How do you cover a surface that mixes greasy side chains with amides and charges, without burying a polar group that then has no partner? That is the problem at this site on a BFN domain-containing protein from Tannerella, where helix, strand and loop meet. The binder is a nanobody, numbered sequentially along its chain rather than by an antibody scheme. All structures and binding outcomes here are computed, not measured.

Target: MDNKVELTVQGVANSRVQSNAYALILKDDGTRRLPVIIGLPEAQSIAVALEGMATPRPMTHDLIVGMTHAFRLKLKEVFIYRFEDGVFFSELVFQESDGTEARIDSRTSDAVALALRLRCPIYTFESLLQRCAITPVAEAEEGMPPDDTDPEEIHDPQLLRKWLKRQEAYEIEAMLERAVGEEKYELAKIYQDELMRREPADHPK

Starting binder: EVQLVESGGGVVQPGGSLRLSCVASRITVRNSVMAWYRQTPGNQRDWLATILSGGPTMYADSVKGRFTVSRDNAKNTVYLQMNSLRPEDTALYYCRDYFNGYWGQGTLVTVSS

Predicted structure:
Amino acid sequence: MDNKVELTVQGVANSRVQSNAYALILKDDGTRRLPVIIGLPEAQSIAVALEGMATPRPMTHDLIVGMTHAFRLKLKEVFIYRFEDGVFFSELVFQESDGTEARIDSRTSDAVALALRLRCPIYTFESLLQRCAITPVAEAEEGMPPDDTDPEEIHDPQLLRKWLKRQEAYEIEAMLERAVGEEKYELAKIYQDELMRREPADHPK
Amino acid sequence: EVQLVESGGGVVQPGGSLRLSCVASRITVRNSVMAWYRQTPGNQRDWLATILSGGPTMYADSVKGRFTVSRDNAKNTVYLQMNSLRPEDTALYYCRDYFNGYWGQGTLVTVSS
Repeated sequence: MDNKVELTVQGVANSRVQSNAYALILKDDGTRRLPVIIGLPEAQSIAVALEGMATPRPMTHDLIVGMTHAFRLKLKEVFIYRFEDGVFFSELVFQESDGTEARIDSRTSDAVALALRLRCPIYTFESLLQRCAITPVAEAEEGMPPDDTDPEEIHDPQLLRKWLKRQEAYEIEAMLERAVGEEKYELAKIYQDELMRREPADHPK
Repeated sequence: EVQLVESGGGVVQPGGSLRLSCVASRITVRNSVMAWYRQTPGNQRDWLATILSGGPTMYADSVKGRFTVSRDNAKNTVYLQMNSLRPEDTALYYCRDYFNGYWGQGTLVTVSS
């Protein structure tokens, strides 16, 4: 039996492999990343959803969301079920108000844009993830805690410093505020050191 | 290497106007998602406005109706027109290329009576 694995959206960026293309990065609960090459219109739509931006007029994916509300459809899940010849295949699993399910074939980019707006889970097969996923070099380091780890549970200061280099500046600022409020000044020093290394907000190479 | 250079900041009276510019290199602003942010000391950067590749614009509630984002594709430049400025608009203003993750160095706006 091929198990379902939940994915979350890490982000969208320019593809470093293909010019004029964009990479949608999906992640499992561990170190694996599923890159999906998408076009600019879909990349923009996903970015709008990720950042919570309010558009003055509904974009296509907003229109589709409006249709689901008007007809009382629930997007139960998005499922990425196939990869062939460079193309990922997805389906939207809708549920009507009477519990009837419908499955609609979709490009993965559109499915993800809708999943973000409708806040539904994204799944794939374990076998697809094993075949198609990558592990970034930095996350292949032995013993690196997941990005959602409570930093206070990382007892090795050297490991904590390495782990912090992978976190966003605003997250580290929140960690610093918590540590100061709890009077954990040794931790606060470690967090501050990493923020100072990033000034003027560029990451060291 | 992508570079973003903000300019047009300065000191202005409340109720006044400024136009910020962001000149880009190594990217084409027409094909990019370009955004403006601002930051006050001790706070996170706040999103203000975005212009999408196709032309649609979006604004944070705090600046809607007062600020306008635009671009000049021939000059590869993005603008932020700021009207009806208030003391709380005092901040360092940044331009961002969303998909490349680059930030400019910022331009300081001070609104003071």

Each variant is built on the incumbent, the best design so far, and compared with it.

Putting leucine in place of Ser32 (CDR1) and isoleucine in place of Tyr98 (CDR3) yields a binder predicted to grip about as firmly, so the incumbent stays. Tyr98 lies against the target's Ala47 and hydrogen-bonds to its Glu51. Isoleucine has no hydroxyl and meets target Met53 instead, while Leu32 only grazes target Asn14. The pose shifts, and a new salt bridge from binder Arg96 to Glu51 may offset the lost bond.

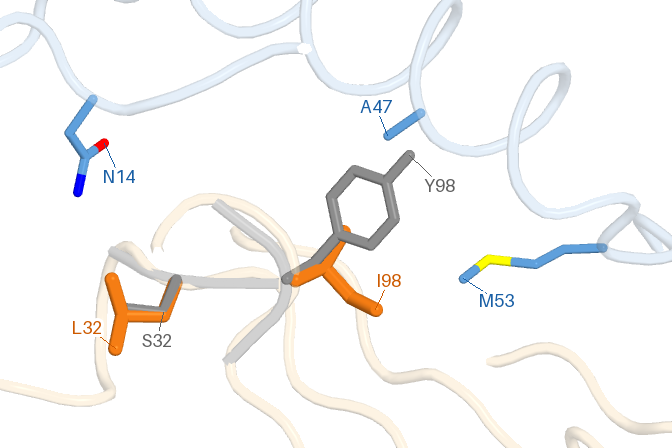
Ile98 and Leu32 near target Asn14, Ala47 and Met53, with old side chains gray, new ones orange and target residues blue. The close-ups each come from a single predicted structure, whose polar contacts are dashed; some don't hold up in repeat predictions, and the text doesn't count them.

The variant with valine in place of Thr50 (CDR2) and phenylalanine in place of Tyr98 shows a large predicted loss in affinity. Thr50 normally touches target Met53. Each swap removes a hydroxyl while roughly preserving shape, yet no reliable pose emerges, so neither can be singled out.

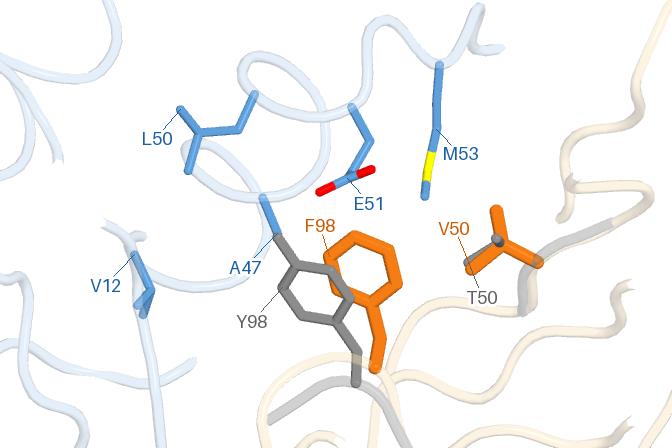
Phe98 and Val50 overlaid on the earlier pose, near target Ala47, Glu51 and Met53.

When you put phenylalanine in place of Leu52 (CDR2) and methionine in place of Phe99 (CDR3), predicted affinity falls sharply. Leu52 rests on the target's Gln44, Val48 and Met59, and Phe99 nestles among its Val12, Ala13, Tyr22, Leu40, Ala43 and Gln44. A bulkier residue at 52 or a floppier one at 99 could spoil the fit, but the variant has no dependable pose to inspect.

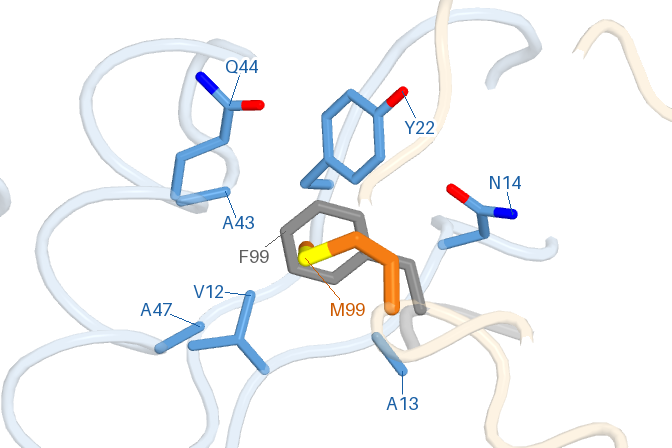
Met99 overlaid on the earlier pose, among target Val12, Tyr22 and Ala43.

Here is the prediction for aspartate in place of Gly54 (CDR2): binding is up, and this becomes the incumbent. Like the glycine, Asp54 only brushes target Gln44, but neighboring binder Ser53 gains a hydrogen bond to that glutamine. The benefit looks indirect, perhaps because replacing a flexible glycine steadies the loop.

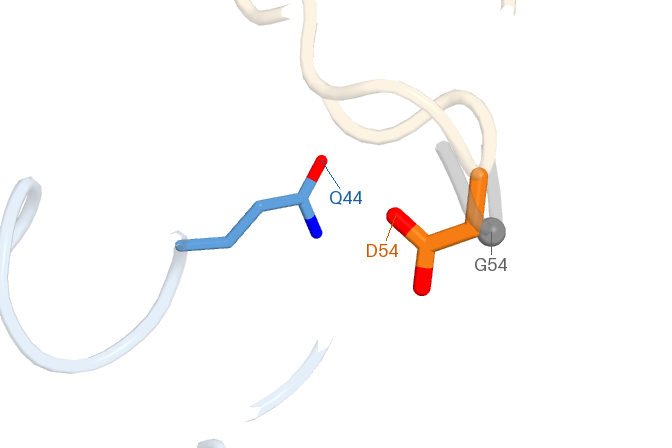
Asp54 beside target Gln44.

Methionine in place of Pro56 with tryptophan in place of Tyr59, both in CDR2, makes predicted binding stronger, and both carry forward. Neither old residue has a lasting contact. Now binder Met56 reaches target Met59, and binder Trp59 lies against target Pro56, a favorable partner for an aromatic ring. The pose also shifts and binder Arg96 pairs with target Glu51, so the credit cannot be divided.

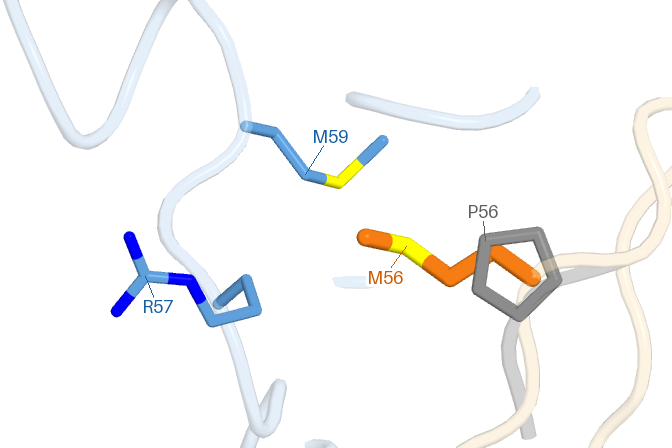
Binder Met56 near target Arg57 and Met59.

Phenylalanine in place of Leu52 plus leucine in place of Phe99 yields a binder expected to grip far less firmly. The model cannot place it with confidence. This again disturbs both the contact with target Gln44 and Val48 and the patch around target Tyr22, leaving the cause open.

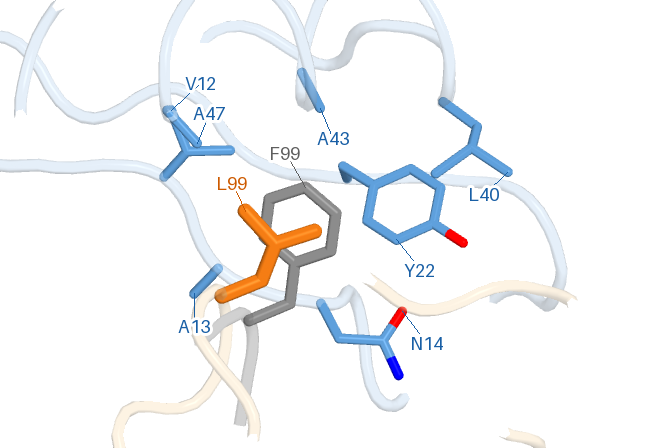
Leu99 overlaid on the earlier pose, among target Val12, Tyr22 and Leu40.

The variant with valine in place of Thr50 and isoleucine in place of Phe99 comes out with a large computed loss in affinity and no trustworthy pose. Isoleucine branches close to the backbone, which might hinder the main-chain hydrogen bond from position 99 to target Asn14. But Val50 also appears in an earlier steep loss.

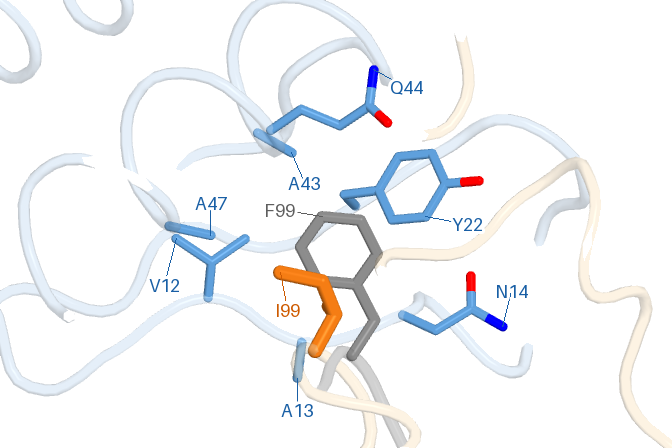
Ile99 overlaid on the earlier pose, near target Val12, Asn14 and Tyr22.

When you put in isoleucine for Val33 (CDR1), phenylalanine for Leu52 and glutamate for Tyr102 (CDR3), predicted affinity drops steeply and the pose becomes uncertain. Tyr102 has no regular contact, whereas Val33 and Leu52 both press on target Gln44. Enlarging both plausibly crowds that helix.

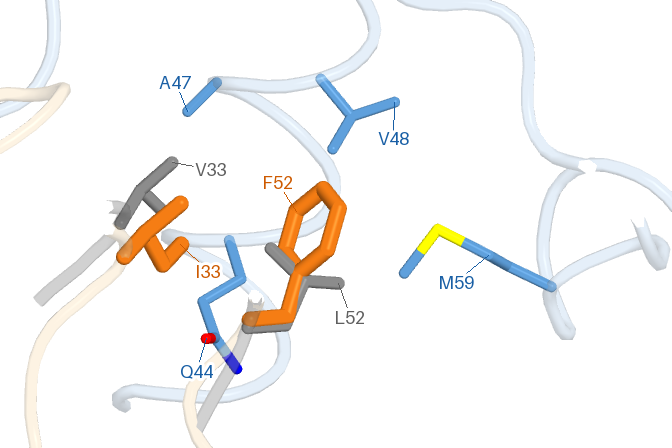
Phe52 and Ile33 overlaid on the earlier pose, near target Gln44 and Val48.

For lysine in place of Arg30 (CDR1), glycine in place of Leu52 and aspartate in place of Tyr98, the prediction is that binding is far down, with no settled pose. Arg30 merely skims target Leu40, so the other swaps are likelier causes. Glycine removes the side chain covering target Val48, and aspartate would bring a negative charge near target Glu51.

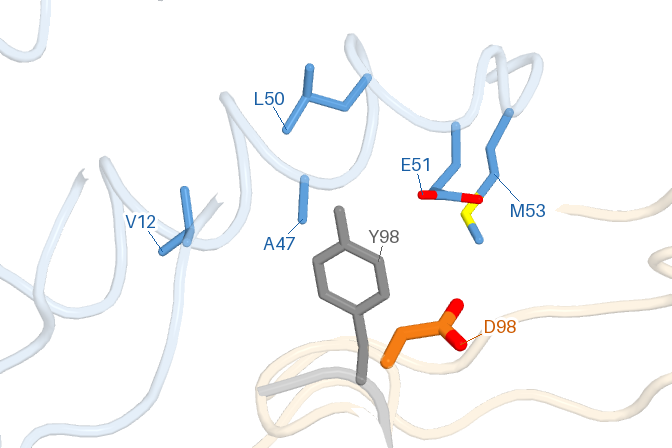
Asp98 overlaid on the earlier pose, near target Ala47 and Glu51.

Leucine in place of Phe99, glutamate in place of Gly101 and isoleucine in place of Tyr102 together make modelled binding stronger, giving a new incumbent. In a shifted pose, Leu99 covers less of the target than the ring did but keeps the backbone bond to Asn14. Glu101 adds what glycine lacked: contact with target Ala13 and a salt bridge to target Arg16. Ile102 stays off the interface. Leucine is thus tolerated at 99 in this setting, which points to Phe52 in their earlier pairing.

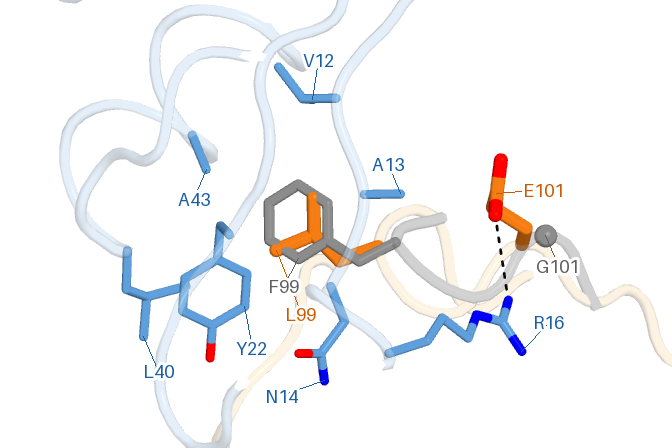
Leu99 and Glu101 near target Ala13, Arg16 and Tyr22.

Alanine in place of Tyr98 with valine in place of Asn100 (CDR3) yields a binder predicted to grip less firmly. Both still touch their target partners, Glu51 and Asn14 respectively, but neither side chain can hydrogen-bond. Binder Leu99 also loses its backbone bond to Asn14, and a new bond from binder Tyr37 to Glu51 apparently does not compensate.

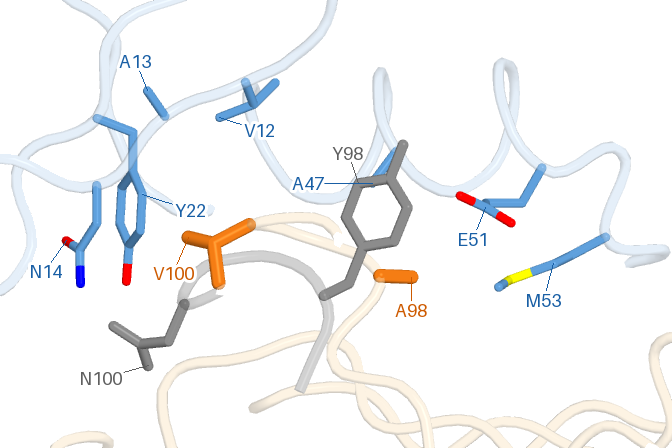
Ala98 and Val100 near target Asn14, Ala47 and Glu51.

The variant with proline in place of Tyr98, arginine in place of Asn100 and methionine in place of Glu101 shows a large predicted loss in affinity. Pro98 meets target Met53 instead of Glu51, Arg100 leans on target Asn14 without the hydrogen bond, and Met101 cannot pair with target Arg16. Binder Asn31 also loses its backbone bond to target Tyr22. So much polar pairing disappears that no single swap can be blamed.

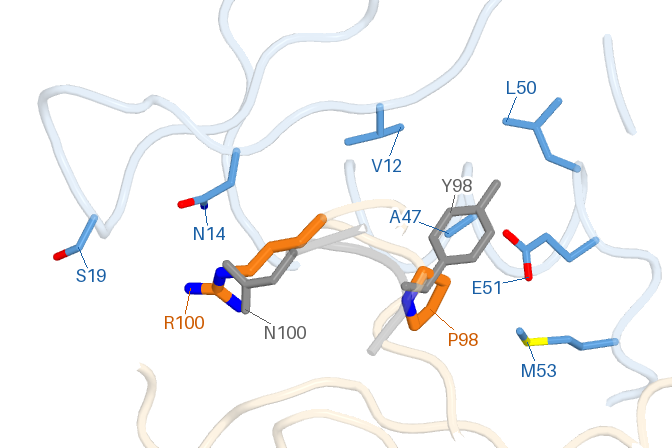
Pro98 and Arg100 near target Asn14, Glu51 and Met53.

When you put tyrosine in place of both Trp59 and Asn100, expected affinity falls a long way. Tyr59 leaves target Pro56 and only skims target Ala54, while Tyr100 trades a hydrogen bond to target Asn14 for simple contact. Losing the larger ring at 59, adding bulk at 100, or both could be responsible.

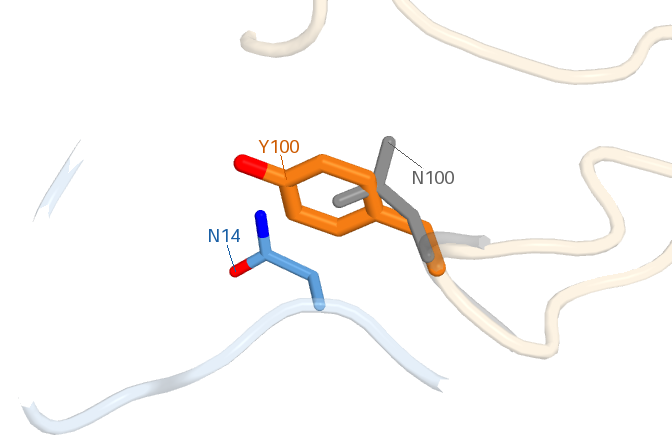
Tyr100 beside target Asn14, with the old binder overlaid on the new pose.

Here is the call for phenylalanine in place of Leu99 with alanine in place of Asn100: predicted binding is up, and both swaps are kept. The restored ring adds the target's Ala13, Leu40, Gln44 and Ala47 to leucine's contacts and holds the backbone bond to Asn14. Ala100 hardly reaches Asn14, and binder Met56 slips off target Thr55 and Met59. Fuller packing at 99 probably outweighs those losses. The Asn100 hydrogen bond looks dispensable, so the trouble with valine, arginine and tyrosine there may be their bulk or their accompanying swaps.

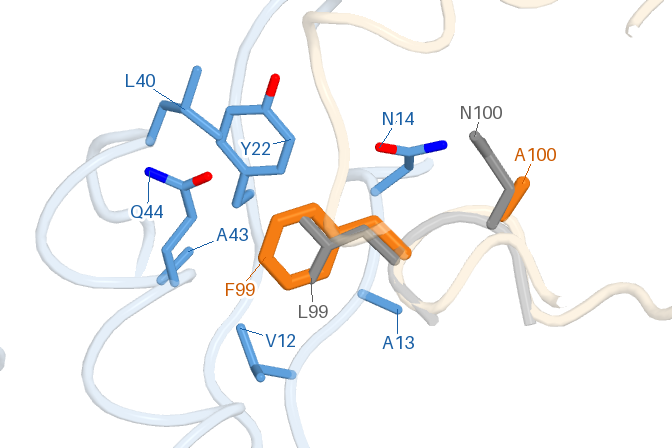
Phe99 and Ala100 near target Ala13, Asn14, Tyr22 and Leu40.

Leucine in place of Asn31 (CDR1), valine in place of Thr57 (CDR2) and arginine in place of Phe99 make predicted binding much weaker, with no credible pose. Asn31 bonds to target Tyr22 through the backbone, and Thr57 only grazes target Pro56. Arginine is the natural suspect, since it would push a charge into a largely nonpolar patch, though it is not tested alone.

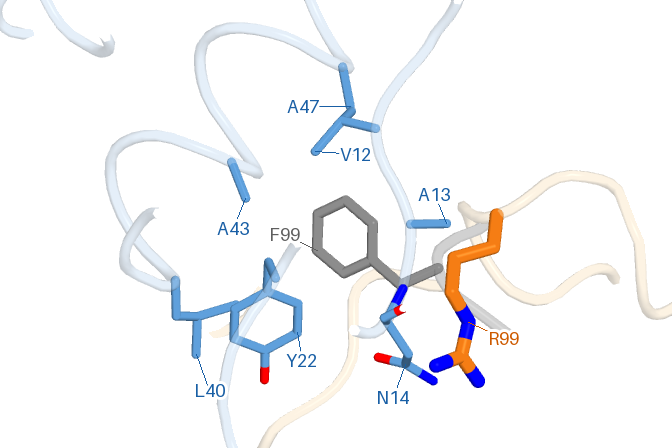
Arg99 overlaid on the earlier pose, among target Val12, Tyr22 and Leu40.

The best design overall carries Asp54, Met56, Trp59, Ala100, Glu101 and Ile102, with the original Phe99 restored. It has a confidently modelled interface and is predicted to bind far better than the start.

Final binder: EVQLVESGGGVVQPGGSLRLSCVASRITVRNSVMAWYRQTPGNQRDWLATILSDGMTMWADSVKGRFTVSRDNAKNTVYLQMNSLRPEDTALYYCRDYFAEIWGQGTLVTVSS

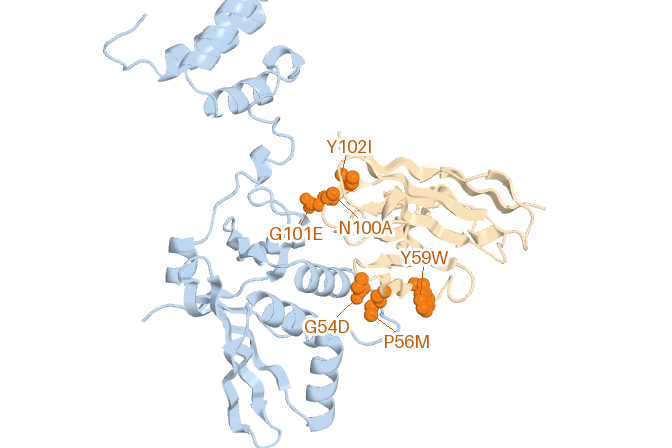
The final complex, with the target pale blue, the binder pale orange and side chains that differ from the start as orange spheres.

For this target, the predictions favor a hydrophobic anchor at binder position 99, preferably phenylalanine, filling the patch around target Val12, Tyr22 and Ala43 while its backbone bonds to Asn14. Beside it, they favor a small residue at 100 and glutamate at 101, against target Ala13, although the salt bridge to Arg16 is not among the final design's steady contacts. Binder Tyr98 and Arg96 supply a hydroxyl and a positive charge for target Glu51.

Around target Gln44, the favored arrangement is moderate nonpolar side chains at binder 33 and 52, with Ser53 hydrogen-bonding and Asp54 next door. Binder Trp47, Thr50 and Met58 cover target Met53, and a large aromatic at binder 59 covers target Pro56. The predictions argue against phenylalanine or glycine at 52, valine at 50, charge at 99, bulk at 100 and an acid facing Glu51. Treat those warnings as provisional, because each comes from variants with several swaps.